Substitutions in a minibinder against a phosphoribosyltransferase

The target is a phosphoribosyltransferase, with this sequence: MKIRNYSWNDFDAAVMASQRPEGKSLYGLPRGGLIFAVALSHKYNLPLIDYPDSHTILIDDIADKGKNIYKARQQFGLLTAVVLVKRHSCRASNILFIEEVKTEDWIVFPWENKEKAQEDYRQYISRK

The starting minibinder is: MSDEVKELVEIAMKLIIRLAGGSPEKREIAKNRYGDAVIKQLARHSGKTPEEVEKLAEEILKSQ

Computed backbone of the complex, before any changes:
Amino acid sequence: MKIRNYSWNDFDAAVMASQRPEGKSLYGLPRGGLIFAVALSHKYNLPLIDYPDSHTILIDDIADKGKNIYKARQQFGLLTAVVLVKRHSCRASNILFIEEVKTEDWIVFPWENKEKAQEDYRQYISRK
Amino acid sequence: MSDEVKELVEIAMKLIIRLAGGSPEKREIAKNRYGDAVIKQLARHSGKTPEEVEKLAEEILKSQ
């Protein structure tokens, strides 16, 4: 396991590679999902909303175990999700992704504090 | 307001400005299109009022 820095260039490429979400509105899961949702809203002229409905697409940055998506679905219904990165081990249904990864690399997104992310990584490793 | 929420507001507002193309008129249109939803979602996430988050966003945008 190693640290993978997900750059703003990687983010721009992901937005460029994206397909128009098949829905009427977008809801970004804080924190990084909101950033991706703004970019998709801009590219596809889809409204951002602050409370999902049955035509809303959930947007997140990574689906590791799908915890945040599962939590959102308990509140808002069985909505399709779109993420930047999905781990192959994530078995949650209806998650579309820009990139699927088989590794367990620790991904640091460009909006994250790098010093805190490195601290979190060291704490994670120390518990193994 | 936590440093984490401040960072997210700053990044979101800078992204909105970047996507709008940078002119003052386009920034105002993008603020109106995306800003309300971003502010409300961040307020809910942080436990802050929308007014508190909006004030921070305005301060960040004015510092440009």
């Amino acid at each position: 396991m190693k640290i993978r820095n997900y750059s703003w260039n990687d983010f721009d490429a992901a937005v460029m590679a994206s397909q128009r979400p098949e829905g009427k509105s977008l809801y970004g899961l804080p924190r990084g999902g909101l950033i991706f949702a703004v970019a998709l809203s801009h590219k596809y002229n889809l409204p951002l909303i602050d409370y999902p409905d049955s035509h809303t697409i959930l947007i997140d940055d990574i689906a590791d175990k799908g915890k945040n998506i599962y939590k959102a679905r308990q509140q808002f219904g069985l909505l399709t999700a779109v993420v930047l990165v999905k781990r192959h081990s994530c078995r949650a249904s209806n998650i579309l992704f820009i990139e699927e990864v088989k590794t367990e690399d620790w991904i640091v997104f460009p909006w994250e504090n790098k010093e805190k992310a490195q601290e979190d990584y060291r704490q994670y490793i120390s518990r193994k | 307001m936590s440093d984490e929420v401040k960072e997210l507001v700053e990044i979101a507002m800078k992204l909105i400005i970047r996507l709008a193309g940078g002119s003052p008129e386009k920034r105002e249109i993008a603020k109106n299109r995306y800003g309300d939803a971003v502010i409300k979602q961040l307020a809910r996430h942080s436990g802050k009022t929308p007014e508190e988050v909006e004030k921070l966003a305005e301060e960040i945008l004015k510092s440009q």

All structures and binding outcomes here are predictions from modeled complexes, and none is a measurement.

Predicted binding after L8Q is worse than that of the starting sequence. Leu8, in the binder's first helix, rests against target Arg31, and the mutant cannot be placed on the target with confidence. A polar amide is probably a poor replacement for a nonpolar surface here. Leucine stays.

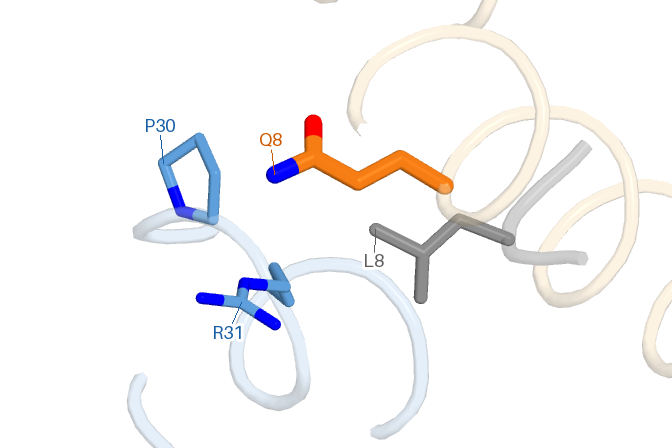
L8Q beside target Pro30 and Arg31, with the old side chain gray, the new one orange and target residues blue. In every panel, a dashed line is a polar contact in that particular model; a bond that most other predictions lack is treated as absent in the text.

E4I+R33K may render the binder less potent than the parent sequence. Binder Glu4 forms a salt bridge with target Arg31, which isoleucine cannot make, while binder Arg33 only grazes target Asn45. The lost charge pair is the likelier culprit, but the substitutions come together and the mutant has no reliable modeled position. Both are dropped.

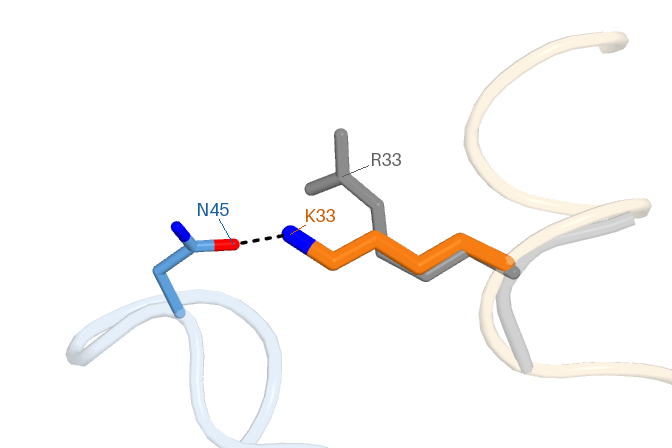
R33K beside target Asn45.

Once L15F+A37Y is made, the modeled interaction is strengthened. In the first helix, Leu15 touches target Ile35 and Val38; phenylalanine keeps those and reaches Trp8, Phe11 and Ala39, apparently filling a hydrophobic patch more fully. In the second helix, Tyr37 keeps alanine's contacts with target Leu48 and Ile49 and adds a hydrogen bond to the Gly28 backbone. Binder Lys40 also gains a salt bridge with target Asp50, though a little packing is lost elsewhere. Either substitution could be responsible, and both enter the parent sequence.

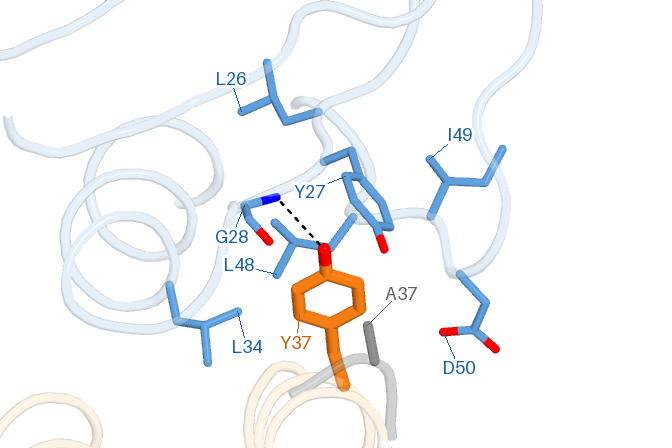
A37Y among target residues including Gly28, Leu48, Ile49 and Asp50.

I11Y is a predicted loss for binding. Ile11, in the first helix, lies against target Trp8 and Trp111, whereas tyrosine touches only Trp111. A rigid ring with a polar tip may fit poorly beside these tryptophans, so isoleucine is kept.

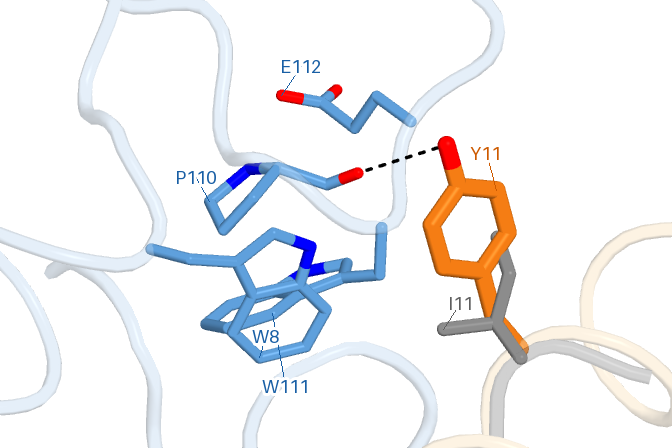
I11Y with target Trp8, Pro110, Trp111 and Glu112.

Think of I11L+L19T as a downgrade to computed binding. Binder Leu11 keeps target Trp111 but loses Trp8. Further along the helix, Leu19 touches target Val38 and His42, and the shorter, more polar threonine reaches only His42. Thinner hydrophobic packing could explain the result, though neither substitution can be singled out. The parent sequence is unchanged.

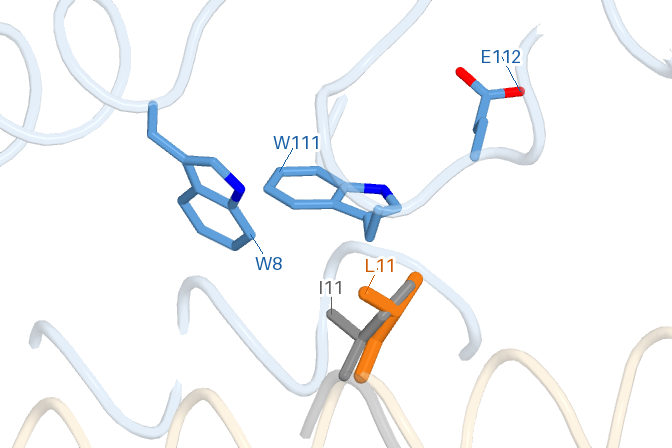
I11L with target Trp8, Trp111 and Glu112.

With V38I+Q41I, the binder is expected to hold the target about as firmly as the parent sequence does. Both positions are in the second helix. Binder Val38 hardly reaches target Val38, and isoleucine closes the gap. Ile41 gives up glutamine's hydrogen bond to target Tyr27, but still touches Tyr27 and Leu34 and adds Pro30 and Asp50. Extra packing may offset the lost bond, and the pair is not adopted.

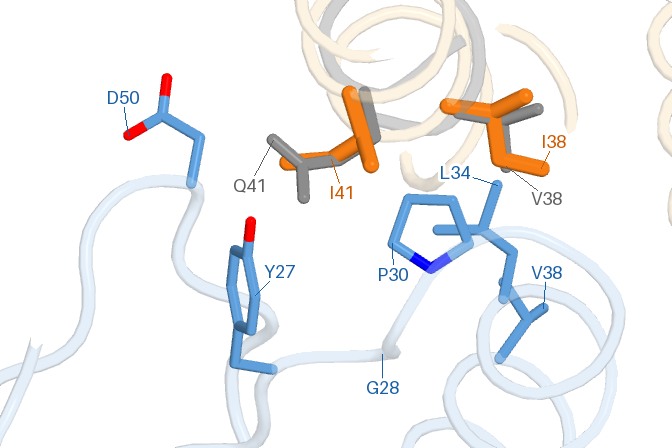
V38I+Q41I with target Tyr27, Gly28, Pro30, Leu34, Val38 and Asp50.

Predicted binding after R44K is on par with that of the parent sequence. Binder Arg44 hydrogen-bonds to the backbone of target Asp50, which lysine only brushes. Meanwhile binder Tyr37 gains a bond to the target Ile49 backbone. Either that compensates or the arginine's bond contributes little. Arginine remains.

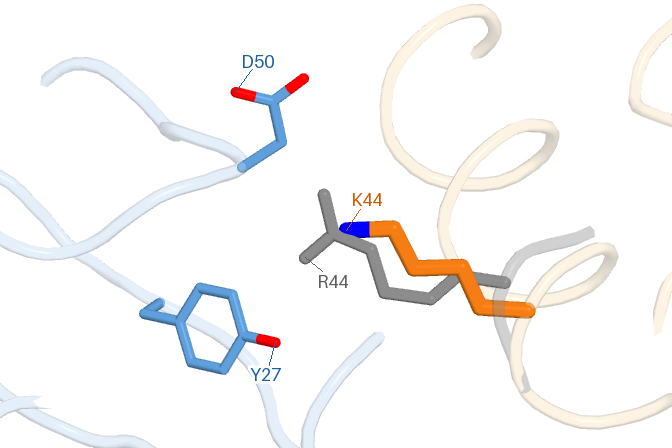
R44K near target Tyr27 and Asp50.

I11M may leave the binder about as potent as the parent sequence, and it is not carried forward. Methionine touches target Trp111 and loses Trp8, just as tyrosine and leucine do, so losing Trp8 cannot by itself explain those poorer mutants. Perhaps the flexible methionine adapts to a space that a ring cannot, but the contacts do not settle it.

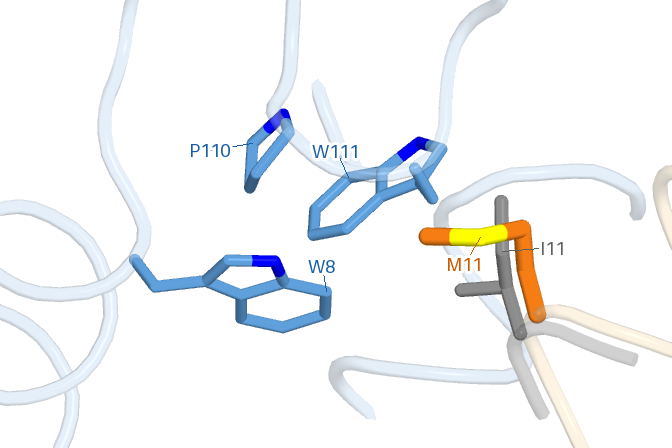
I11M with target Trp8, Pro110 and Trp111.

Once Y34H is made, the predicted interaction is severely undermined. Tyr34, in the binder's second helix, lies against target Val38 and His42 and hydrogen-bonds to His42. The mutant yields no trustworthy arrangement on the target. Histidine is shorter and more polar, and probably cannot supply both the packing and the reach of the tyrosine hydroxyl. Tyrosine stays.

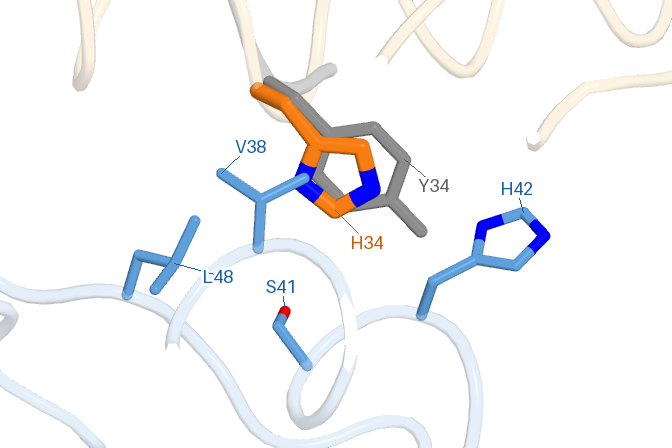
Y34H with target Val38, Ser41, His42 and Leu48.

L19Y+Y37E is a large predicted loss for binding, and it is discarded. Tyrosine may crowd the spot where binder Leu19 meets target Val38 and His42. Glutamate removes the ring that contacts target Leu48 and Ile49 and the hydroxyl that bonds to Gly28, and it brings negative charge near target Asp50. Either could hurt, and the mutant's placement is too uncertain to show new contacts.

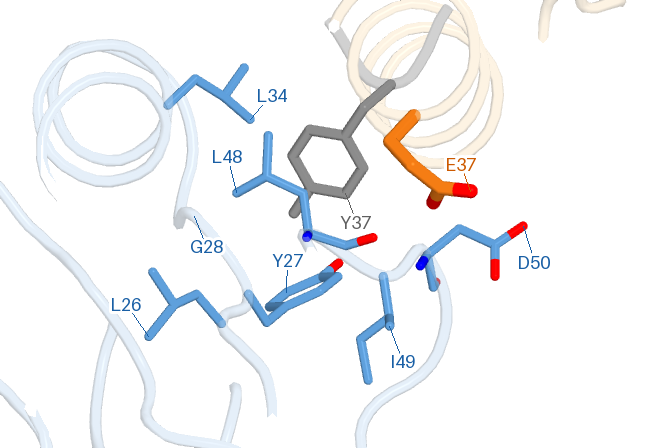
Y37E among target residues including Gly28, Leu48, Ile49 and Asp50.

Think of F15W as roughly neutral for modeled binding. Tryptophan keeps the contacts of binder Phe15 with target Trp8, Phe11 and Ile35 but loses Val38 and Ala39. The patch seems to accept either aromatic side chain without rewarding the extra bulk, so phenylalanine is retained.

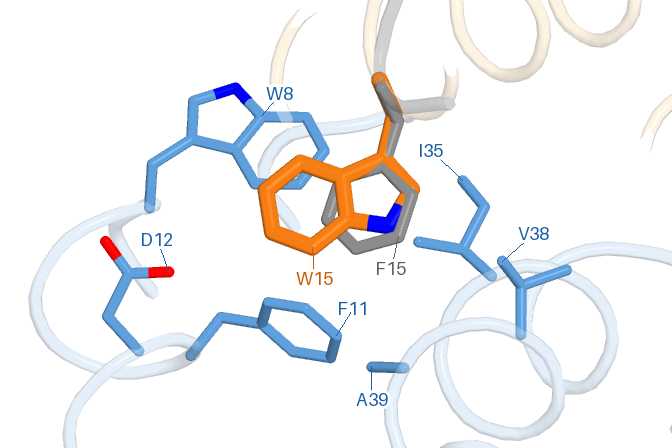
F15W with target Trp8, Phe11, Asp12, Ile35, Val38 and Ala39.

With R33G+V38E, the binder is expected to hold the target far less firmly, and no dependable complex emerges. In the parent sequence, Arg33 hydrogen-bonds to target Asn45, and binder Val38 sits just at the edge of target Val38. Glycine removes that bond and may loosen the second helix, while glutamate puts a charge beside a nonpolar surface. The effects cannot be separated, and neither substitution is kept.

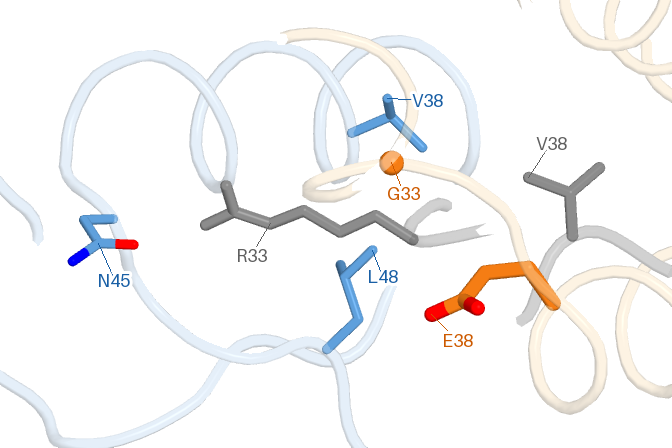
R33G+V38E laid onto the parent sequence's pose, with target Val38, Asn45 and Leu48.

Predicted binding after L8W is better than that of the parent sequence. Where leucine touches only target Arg31, the binder's new tryptophan also reaches Gly32, Ile35 and Trp111. Its broad ring appears to cover surface that leucine leaves open. Together with the poorer glutamine mutant, this suggests the position favors a large, mostly nonpolar side chain. L8W joins the parent sequence.

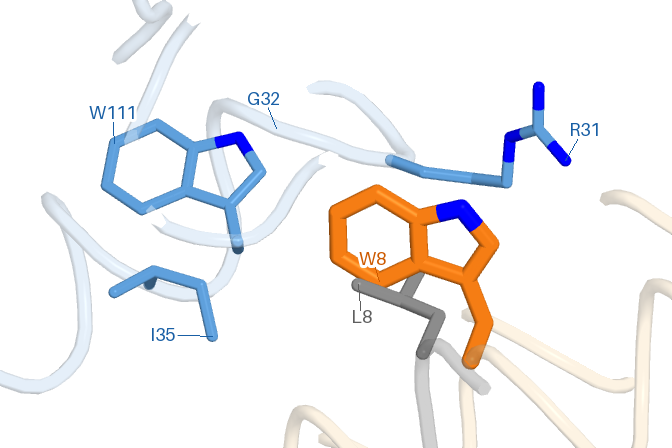
L8W with target Arg31, Gly32, Ile35 and Trp111.

Y37V+K40R may render the binder more potent than the parent sequence. Binder Val37 keeps target Leu48 and Ile49 and adds Asp50, giving up Leu34 and the hydrogen bond to the Gly28 backbone. Binder Gln41 now makes that bond in place of its bond to target Tyr27, and also touches Asp50. Arg40 preserves lysine's salt bridge with Asp50. The smaller valine may make room for Gln41, but the credit could equally belong to arginine. Both are carried forward.

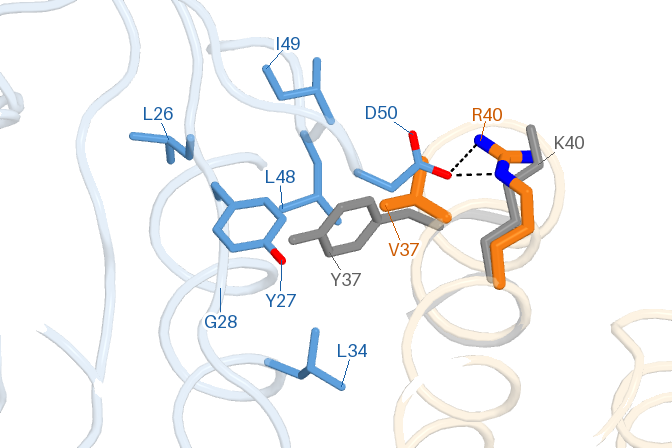
Y37V+K40R with target residues including Tyr27, Gly28, Leu48, Ile49 and Asp50.

Once H45E is made, the computed interaction is strengthened. His45, late in the second helix, touches target Pro30 and Arg31, and glutamate keeps only Arg31. Elsewhere, binder Ile11 regains target Ile35 and binder Gln41 slips off target Tyr27. A negative charge beside Arg31 is a plausible benefit, although this model shows no salt bridge between them. The substitution is kept.

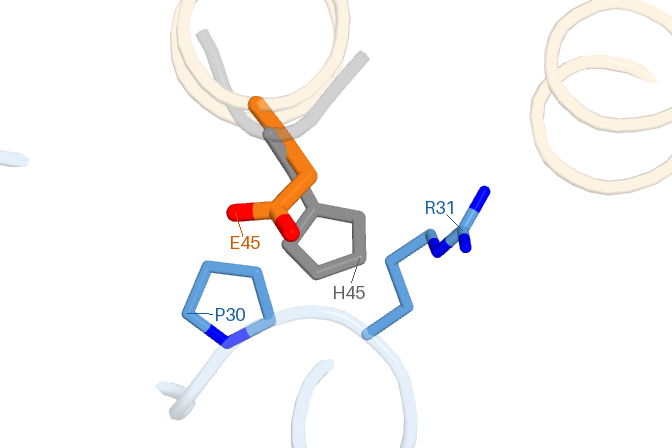
H45E with target Pro30 and Arg31.

K48N is a predicted gain for binding, and it is kept too. The position lies in a binder loop, where neither lysine nor asparagine makes steady contact with the target. Elsewhere, binder Glu45 now forms a salt bridge with target Arg31, and binder Trp8 touches target Ile35 while Ile11 lets go of it. Removing a nearby positive charge might free Glu45 to pair with the target, but no direct contact explains the gain.

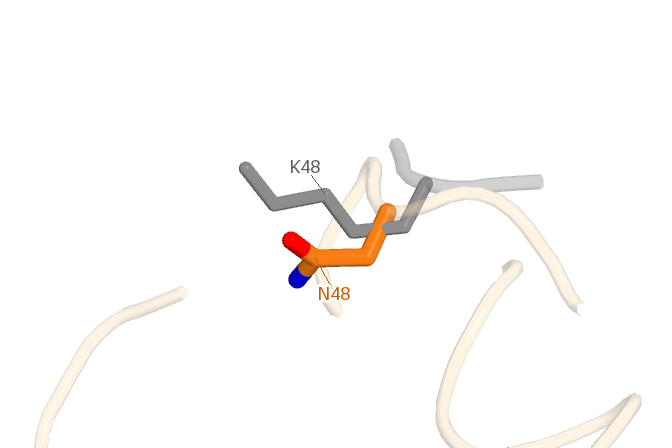
K48N, with no target residue close enough to be drawn.

The best design overall carries L8W+L15F+A37V+K40R+H45E+K48N relative to the start. It is predicted to bind far better, and its interface is modeled with confidence.

Its sequence is: MSDEVKEWVEIAMKFIIRLAGGSPEKREIAKNRYGDVVIRQLARESGNTPEEVEKLAEEILKSQ

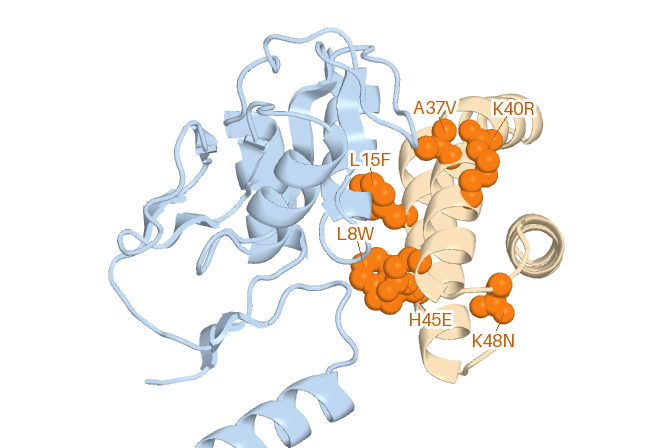
The whole final complex, with the target pale blue, the binder pale orange and side chains that differ from the start as orange spheres.

On the binder's first helix, the predictions favor large hydrophobic side chains at positions 8 and 15: tryptophan against target Arg31, Gly32, Ile35 and Trp111, and phenylalanine or tryptophan against the patch around target Trp8, Phe11 and Ile35. Between them, position 11 suits isoleucine or methionine beside target Trp111. Leucine is the safest choice at 19, facing target His42, though its replacements appear only in paired substitutions.

On the second helix, they favor tyrosine at 34 for packing and hydrogen bonding with target His42, and an uncharged side chain such as valine at 37 against target Leu48 and Ile49. Gln41 supplies a hydrogen bond to the target backbone, though isoleucine is tolerated there alongside V38I. The favored charges complement the target's, with glutamates at 4 and 45 for Arg31 and basic residues at 40 and 44 near Asp50. Asparagine is preferred over lysine at loop position 48, probably for indirect reasons.

The predictions argue against glutamine at 8, tyrosine at 11 and especially histidine at 34. On the weaker evidence of paired substitutions, also avoid removing Glu4, putting glycine at 33, or placing glutamate at binder positions 37 or 38, where it would face largely nonpolar target surface.